The binder covers a largely helical patch of NADPH azoreductase from Bacillota, where aromatic and small side chains lie among charged ones. It is an 89-residue minibinder that rests two helices against this surface. Every structure and change in binding described here is computed, not measured.

Target sequence: MSILFINGSPNKNGNTVRLTKKFLKDQEFKTLNLVDYKIYSYGQNFEDDQLDEVIEQMKKADTIVIGSPLYWHSMSGAIRNILDRFYGYVDESLLQGKDMYFVFQGYAPTKEQLAAGEYTMSRFAKLYGMNYKGMITE

Starting binder sequence: VDSELEGFDEEERELIEAGRVIIAIAAEGEGDAAVEYVARDLRELGYTKVAERLESLYANKDNEALRELGENFADYLREARARKEPRGQ

The two are predicted to dock like this:
């Protein structure tokens, strides 16, 4: 069983990463730091775009853990951009049967902010055939 | 807040609570995928006209109307539902 951690935080050693490590404990996992990838906005078309590299790593994993800080009232722009770029580009069966977890944390989040984030990510998982397993927060 | 959600089932309540926030974010020019998810759920629950309104307002960048929709989201769904219930006891 392979685990891929997709880190939506620009901080490779921040609270999102620490919470993910706490959740995964002794389990072996690969880390994909979105801050290191050139993923352009929906509608842009540049040859150095790296979305396909991210997708290929997701295809190889059995479990995907998506981590994001809560910025203001929403998940990071990097994660939102991934969701936007999947639209109309990624086959809805591509990730069929994989497990997905959402790590979501921030300073003093409201219940509504957490609920909106979990709603979005659970629907993303469902749309692309994944089994949404829950949200980890602190 | 609780009175605004009275009469809705759990699925509808989840959509209303999350949708308010998602639509507010969209009114600030963000969140394409999340708006689409709200619109899909609205249709699945039978709120097709509300879904069409959300999609139209978002496509047209009518941020003031989006904010109004998000602020009154439960009322829009309640009004749409009442249209299908001809009478009570």
């Amino acid at each position: 069983m392979s685990i891929l951690f997709i880190n939506g935080s620009p901080n490779k050693n921040g609270n999102t990463v620490r919470l993910t490590k706490k959740f995964l404990k002794d389990q072996e996992f690969k880390t994909l730091n979105l801050v290191d990838y050139k993923i352009y906005s929906y509608g842009q078309n540049f040859e150095d775009d790296q979305l396909d590299e991210v997708i290929e790593q997701m295809k190889k994993a059995d479990t995907i853990v998506i981590g994001s800080p809560l910025y203001w009232h929403s998940m990071s722009g990097a994660i939102r951009n991934i969701l936007d770029r999947f639209y109309g580009y990624v086959d809805e069966s591509l990730l069929q049967g994989k497990d997905m977890y959402f790590v979501f944390q921030g300073y003093a989040p409201t219940k509504e902010q957490l609920a909106a984030g979990e709603y979005t990510m659970s629907r993303f998982a469902k749309l692309y055939g994944m089994n949404y397993k829950g949200m980890i927060t602190e | 807040v609780d009175s605004e959600l009275e009469g809705f089932d759990e699925e509808e309540r989840e959509l209303i609570e999350a949708g308010r926030v998602i639509i507010a974010i969209a009114a600030e020019g963000e969140g394409d995928a999340a708006v689409e998810y709200v619109a899909r759920d609205l249709r699945e629950l039978g709120y097709t006209k509300v879904a069409e309104r959300l999609e139209s307002l978002y496509a047209n960048k009518d941020n003031e109307a989006l904010r109004e929709l998000g602020e009154n989201f439960a009322d829009y769904l309640r009004e749409a539902r009442a249209r299908k219930e001809p009478r009570g006891q």

At the start, the binder's first helix runs over target Glu112, Ala116 and Tyr119, while its second reaches from target Leu83 and Asp84 to Arg123. Each step mutates the binder and is compared with the baseline, the best design up to that point.

The first step is Glu14Ile, and the predicted hold on the target is much looser. Glu14, in the first helix, rests against target Tyr119 and forms a salt bridge with target Arg123. Isoleucine cannot pair with that charge, which may be why the variant has no reliable placement on the target.

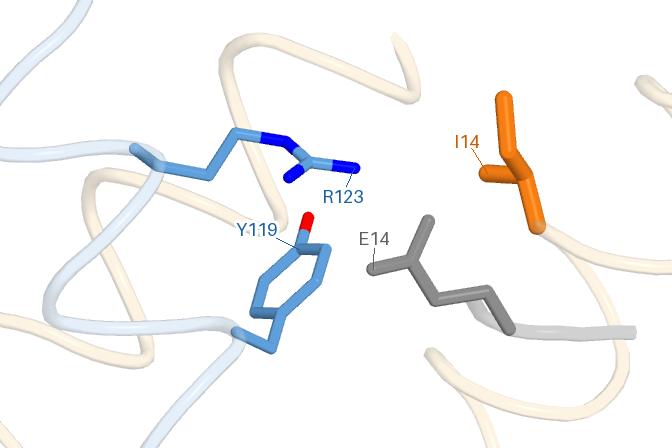
Glu14Ile is overlaid on the baseline pose, with the old side chain gray, the new one orange, and target Tyr119 and Arg123 blue. Only one of the repeated predictions is pictured each time, with dashes for its possible hydrogen bonds; the text counts only contacts that most of the models share.

Ile22Val likely makes a far looser binder than the baseline, according to the prediction. Ile22 also meets target Tyr119 from the first helix. Valine is just one carbon smaller, yet the modelled complex becomes uncertain, suggesting that the extra reach matters.

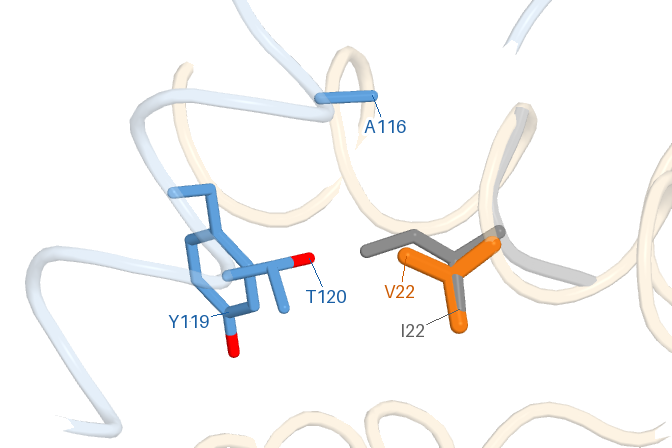
Ile22Val is overlaid on the baseline pose beside target Ala116, Tyr119 and Thr120.

All told, the Ala34His variant is predicted to bind more weakly. Ala34, in the second helix, only grazes target Thr120. No dependable structure emerges with histidine, whose ring may need more room than the methyl group leaves.

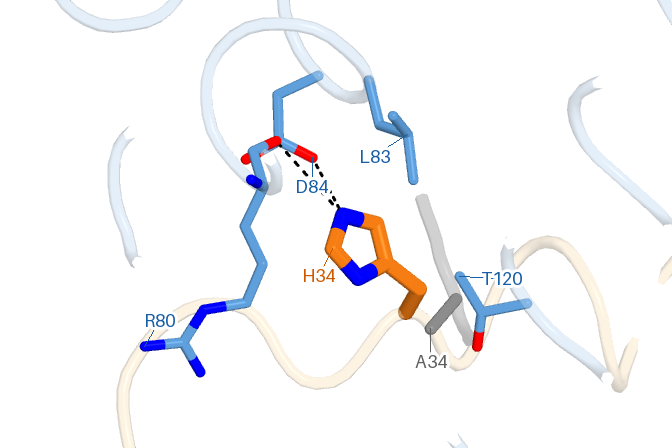
Ala34His is shown with target Arg80, Leu83, Asp84 and Thr120.

For Tyr37Glu, computed affinity is far below the baseline's. Tyr37, in the second helix, lies against target Thr120, Arg123 and Phe124 and has a backbone hydrogen bond with target Tyr119. The variant cannot be placed with confidence; glutamate probably leaves the ring's space unfilled and puts a charge beside nonpolar surface.

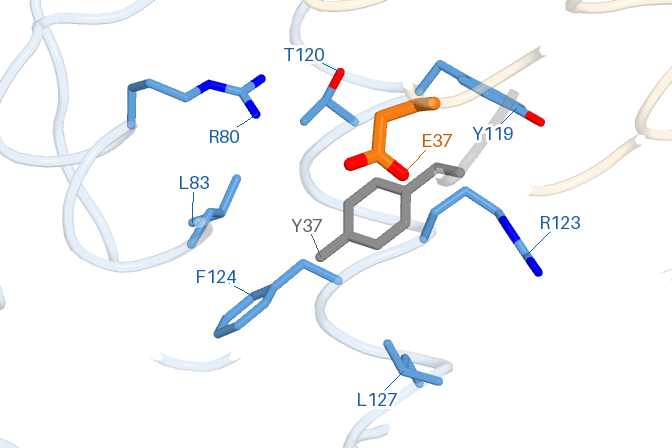
Tyr37Glu appears among target Tyr119, Thr120, Arg123 and Phe124.

Computationally, the binder carrying Glu30Asp binds less favorably than the baseline. Glu30 reaches from the loop between the helices to form a salt bridge with target Arg80. Aspartate keeps the charge with one fewer methylene and may fit the arginine less well, though its position is unresolved.

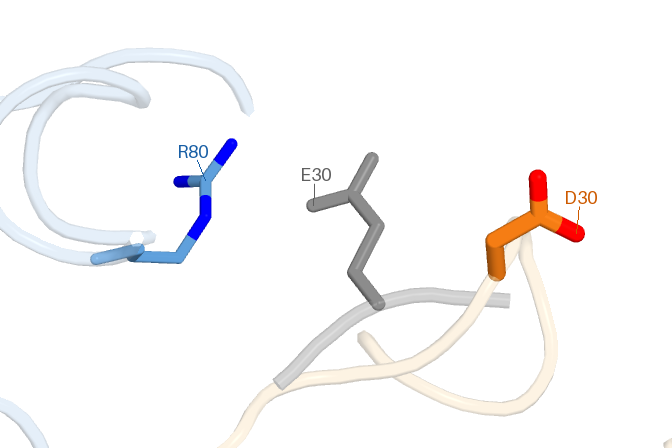
Glu30Asp is shown beside target Arg80.

The next step is Ala18Tyr + Asp41Tyr, and the modelled hold is much looser. Both original residues touch target Tyr119, and Asp41 also hydrogen-bonds to it and pairs with target Arg123. The variant has no trustworthy arrangement. Crowding by the new rings or loss of the polar bonds could each be responsible.

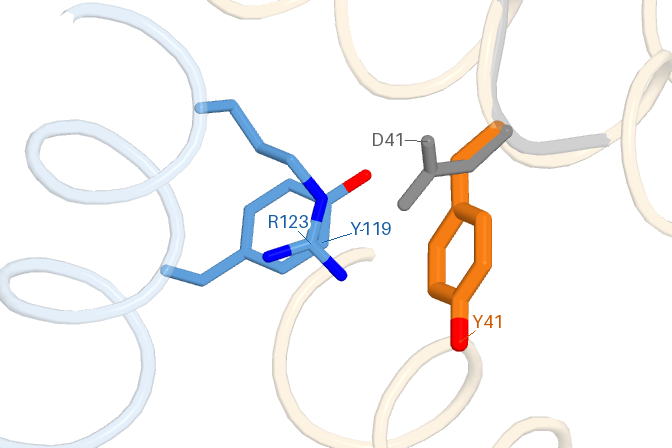
Asp41Tyr is overlaid on the baseline pose with target Tyr119 and Arg123.

Ile25Leu + Tyr37Trp is expected to make a far looser binder. In the baseline, Ile25 contacts target His73 and Tyr37 sits against target Thr120, Arg123 and Phe124. The new contacts are uncertain. Tryptophan may be too broad, but leucine's different branching cannot be ruled out as the cause.

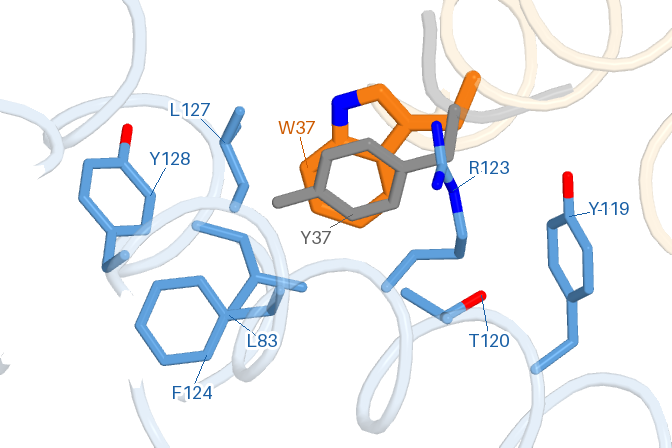
Tyr37Trp is shown with target Tyr119, Arg123, Phe124, Leu127 and Tyr128.

Overall, the Glu17Thr + Glu36Ala variant is predicted to bind much more strongly. Glu17 has no steady partner, whereas threonine lightly brushes target Glu112 and Ala115. Ala36 keeps the contact that glutamate makes with target Tyr87. Elsewhere, binder Ala18 gains contact with target Ala116, and binder Tyr37 with target Tyr87. Smaller, uncharged side chains may let the helices settle better and ease repulsion near target Glu112, but neither mutation is tested alone. Both are carried forward as the new baseline.

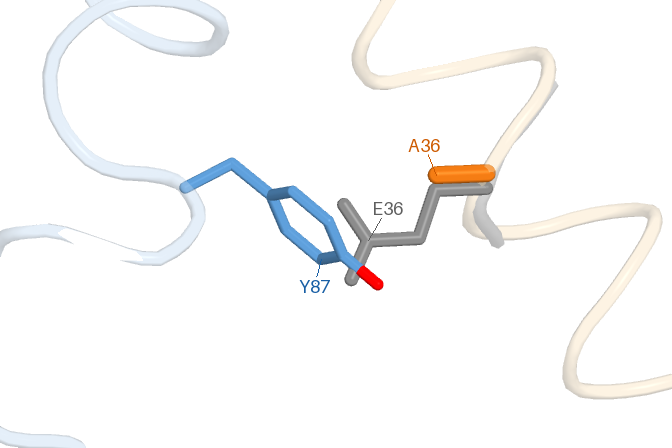
Glu36Ala appears next to target Tyr87.

With Tyr37Glu on this baseline, predicted affinity is far lower. The mutation removes a ring that now also touches target Tyr87, and the complex is again poorly defined. The repeated result suggests that the interface still depends on this aromatic packing.

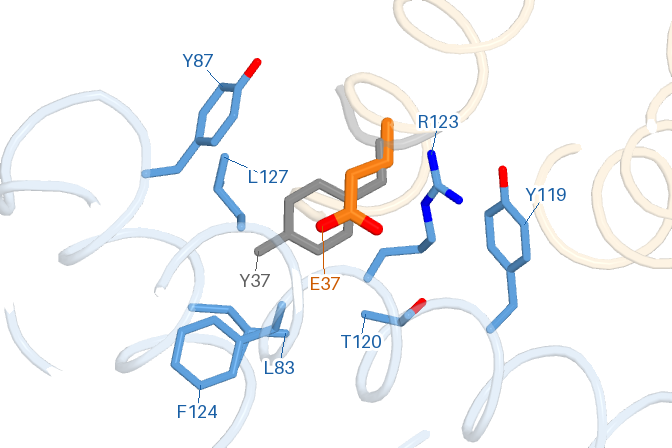
Tyr37Glu is shown with target Tyr87, Tyr119, Arg123 and Phe124.

In the computation, Glu14Val + Tyr37Ile binds much less favorably than the baseline. Valine cannot keep the salt bridge to target Arg123, and isoleucine lacks the flat ring that meets target Tyr87 and Phe124. No reliable structure results, and either loss could account for the decline.

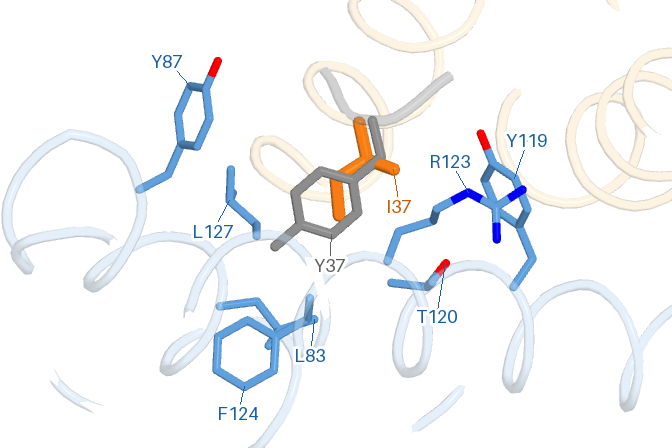
Tyr37Ile appears among target Tyr87, Tyr119, Arg123 and Phe124.

The change to Val21His leaves the predicted hold much looser. Val21, in the first helix, fits against target Glu112 and Ala116. Histidine is larger and more polar, so it plausibly suits that close approach poorly, although where it sits remains unclear.

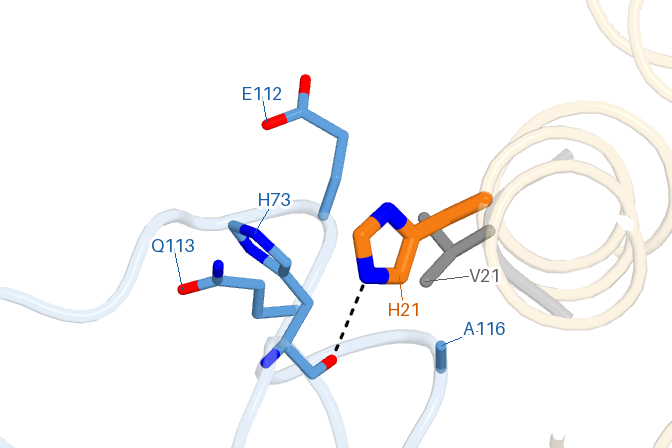
Val21His is shown with target His73, Glu112, Gln113 and Ala116.

Val1Met is expected to make a tighter binder than the baseline. Neither side chain at this terminal loop position touches the target steadily. Binder Glu30 gains a backbone hydrogen bond with target Arg80, but the contacts do not explain how methionine helps. Met1 joins the baseline.

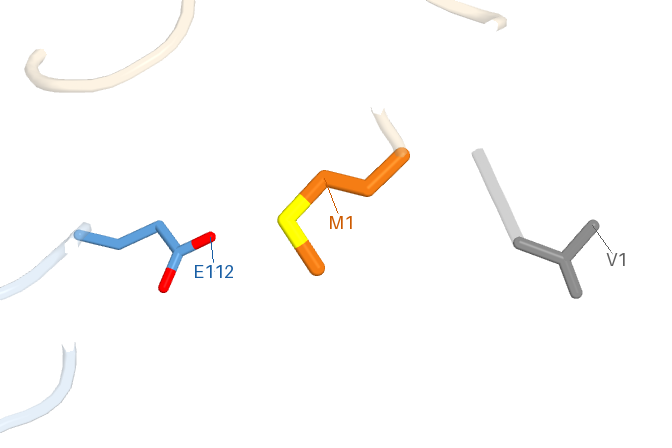
Val1Met is shown with target Glu112, with the old binder overlaid on the new pose.

All told, the Ala18Leu variant is computed to bind far more weakly. Ala18 tucks its methyl group against target Ala116 and Tyr119. With leucine there is no convincing docked arrangement, probably because the added bulk holds the first helix away from the target.

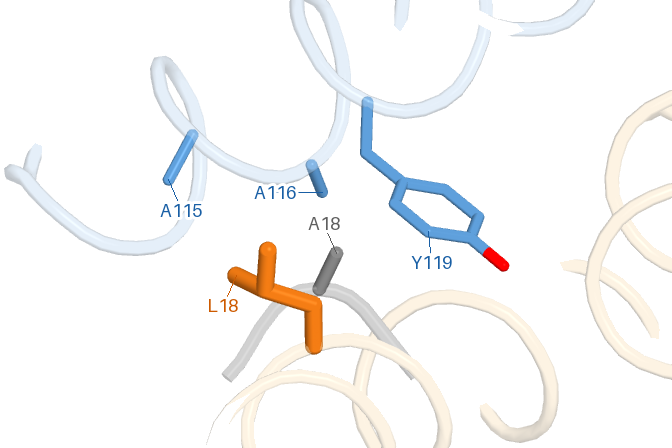
Ala18Leu appears beside target Ala115, Ala116 and Tyr119.

For Ala18Met + Ala36Trp, modelled affinity is far below the baseline's. Met18 keeps target Tyr119 but trades target Ala116 for Ala115, while Trp36 still meets target Tyr87. Binder Glu14 and Leu15 lose their packing against target Tyr119, and binder Asp32 loses its salt bridge to target Arg80. This looks like bulk displacing the helices, though the share of each mutation is unknown.

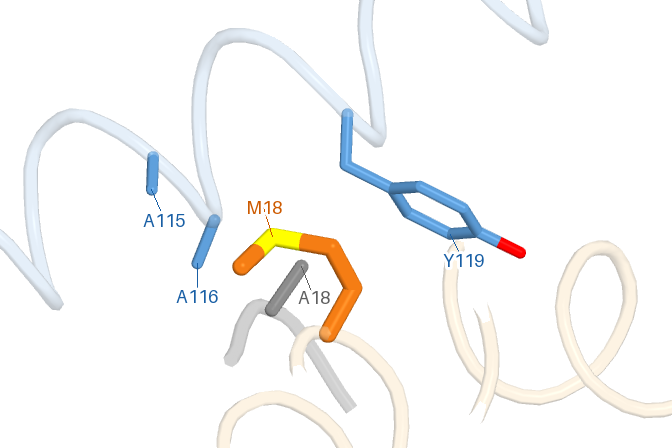
Ala18Met is shown with target Ala115, Ala116 and Tyr119.

Computationally, the binder carrying Val21Ala binds much less favorably. Alanine still touches target Glu112 but no longer reaches target Ala116. Binder Ala18 also loses that residue, and binder Glu30 loses its backbone hydrogen bond with target Arg80. New packing by binder Ile22, Ala33 and Asp41, against target Ala116, Asp84 and Arg123 respectively, apparently does not compensate. Together with the histidine result, this suggests a site suited to a nonpolar side chain of about valine's size.

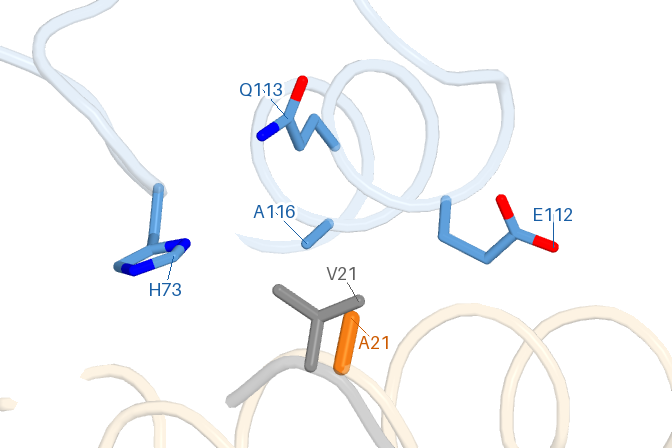
Val21Ala appears with target His73, Glu112, Gln113 and Ala116.

The next step is Asp32Leu, and the predicted hold is tighter. Asp32, early in the second helix, forms a salt bridge with target Arg80 but also sits near the like charge of target Asp84. Leucine instead lies against target Tyr42 and Asp84. Relief of repulsion and new packing seem to outweigh losing the bridge, along with binder Glu30's backbone hydrogen bond to target Arg80 and binder Ala34's contact with target Thr120. Leu32 is carried forward.

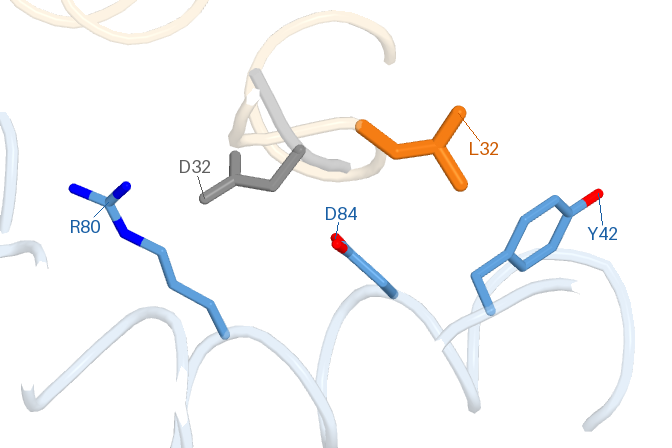
Asp32Leu is shown with target Tyr42, Arg80 and Asp84.

Glu30Leu is predicted to leave the binder about as tight as the baseline. The salt bridge with target Arg80 gives way to packing against the same residue. Nonpolar contact may substitute for the charge pair, an option that the aspartate tried earlier largely lacks. The baseline keeps Glu30.

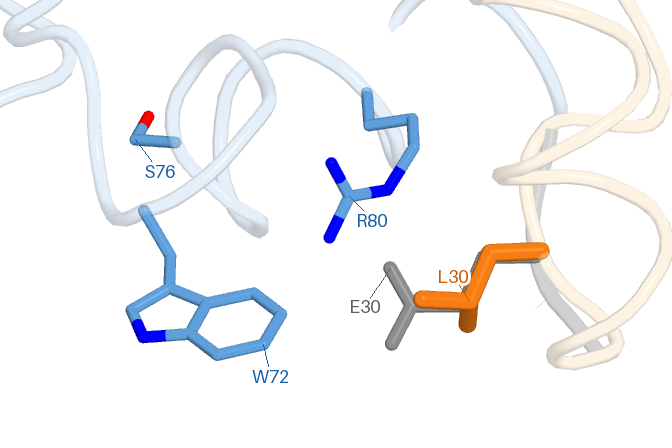
Glu30Leu appears with target Trp72, Ser76 and Arg80.

Taken together, Ala18Arg + Ala36Leu is predicted to bind far more weakly. In the baseline, Ala18 meets target Ala116 and Tyr119, and Ala36 meets target Tyr87. The variant's contacts cannot be assigned. Crowding by arginine would fit the other results at position 18, but leucine may contribute too.

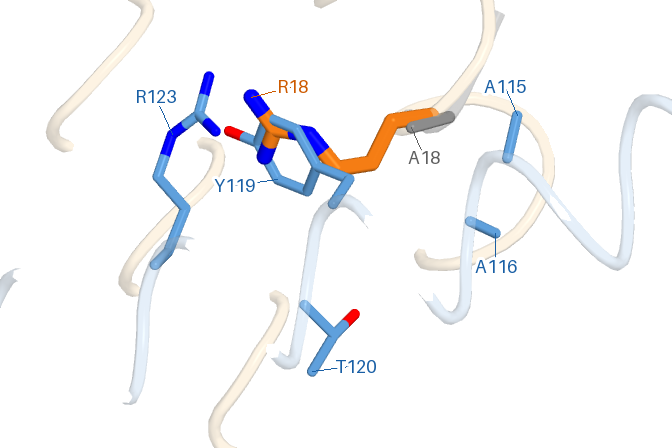
Ala18Arg is overlaid on the baseline pose beside target Ala115, Ala116, Tyr119 and Arg123.

The best design in the series carries Val1Met + Glu17Thr + Asp32Leu + Glu36Ala. It is predicted to bind far more strongly than the start, and its interface is modelled with confidence.

Final binder sequence: MDSELEGFDEEERELITAGRVIIAIAAEGEGLAAVAYVARDLRELGYTKVAERLESLYANKDNEALRELGENFADYLREARARKEPRGQ

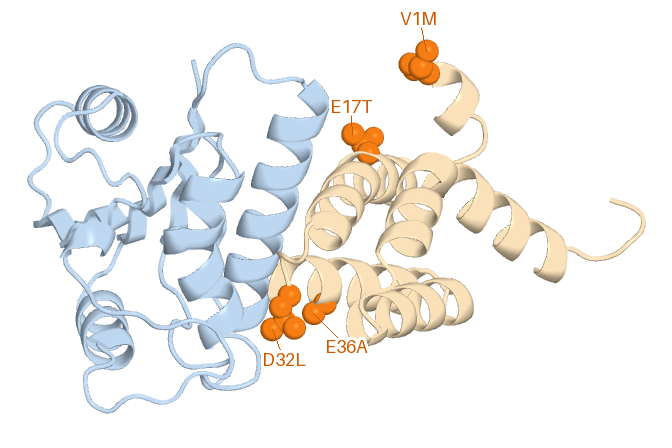
The final complex has the target in pale blue, the binder in pale orange, and side chains that differ from the start as orange spheres.

The predictions favor a binder fitted closely around target Tyr119 and Arg123. Binder Glu14 and Asp41 supply acidic partners for the arginine, although only Glu14 is tested alone, while binder Leu15, Ala18, Ile22 and Val38 give the tyrosine nonpolar neighbors. Size appears to matter closely: the preferred side chains are alanine at binder positions 18 and 34, valine at 21, isoleucine at 22 and tyrosine at 37.

Around that core, the predictions favor fewer acidic side chains on the binder, with leucine at 32 beside target Asp84, and threonine at 17 and alanine at 36 as a pair. Binder position 30 accepts glutamate or leucine better than aspartate, and methionine at 1 is favored without a clear structural reason. The changes to avoid are added bulk at binder position 18, histidine at 21 or 34, shorter side chains at 21 or 22, and loss of the acid at 14 or the tyrosine ring at 37.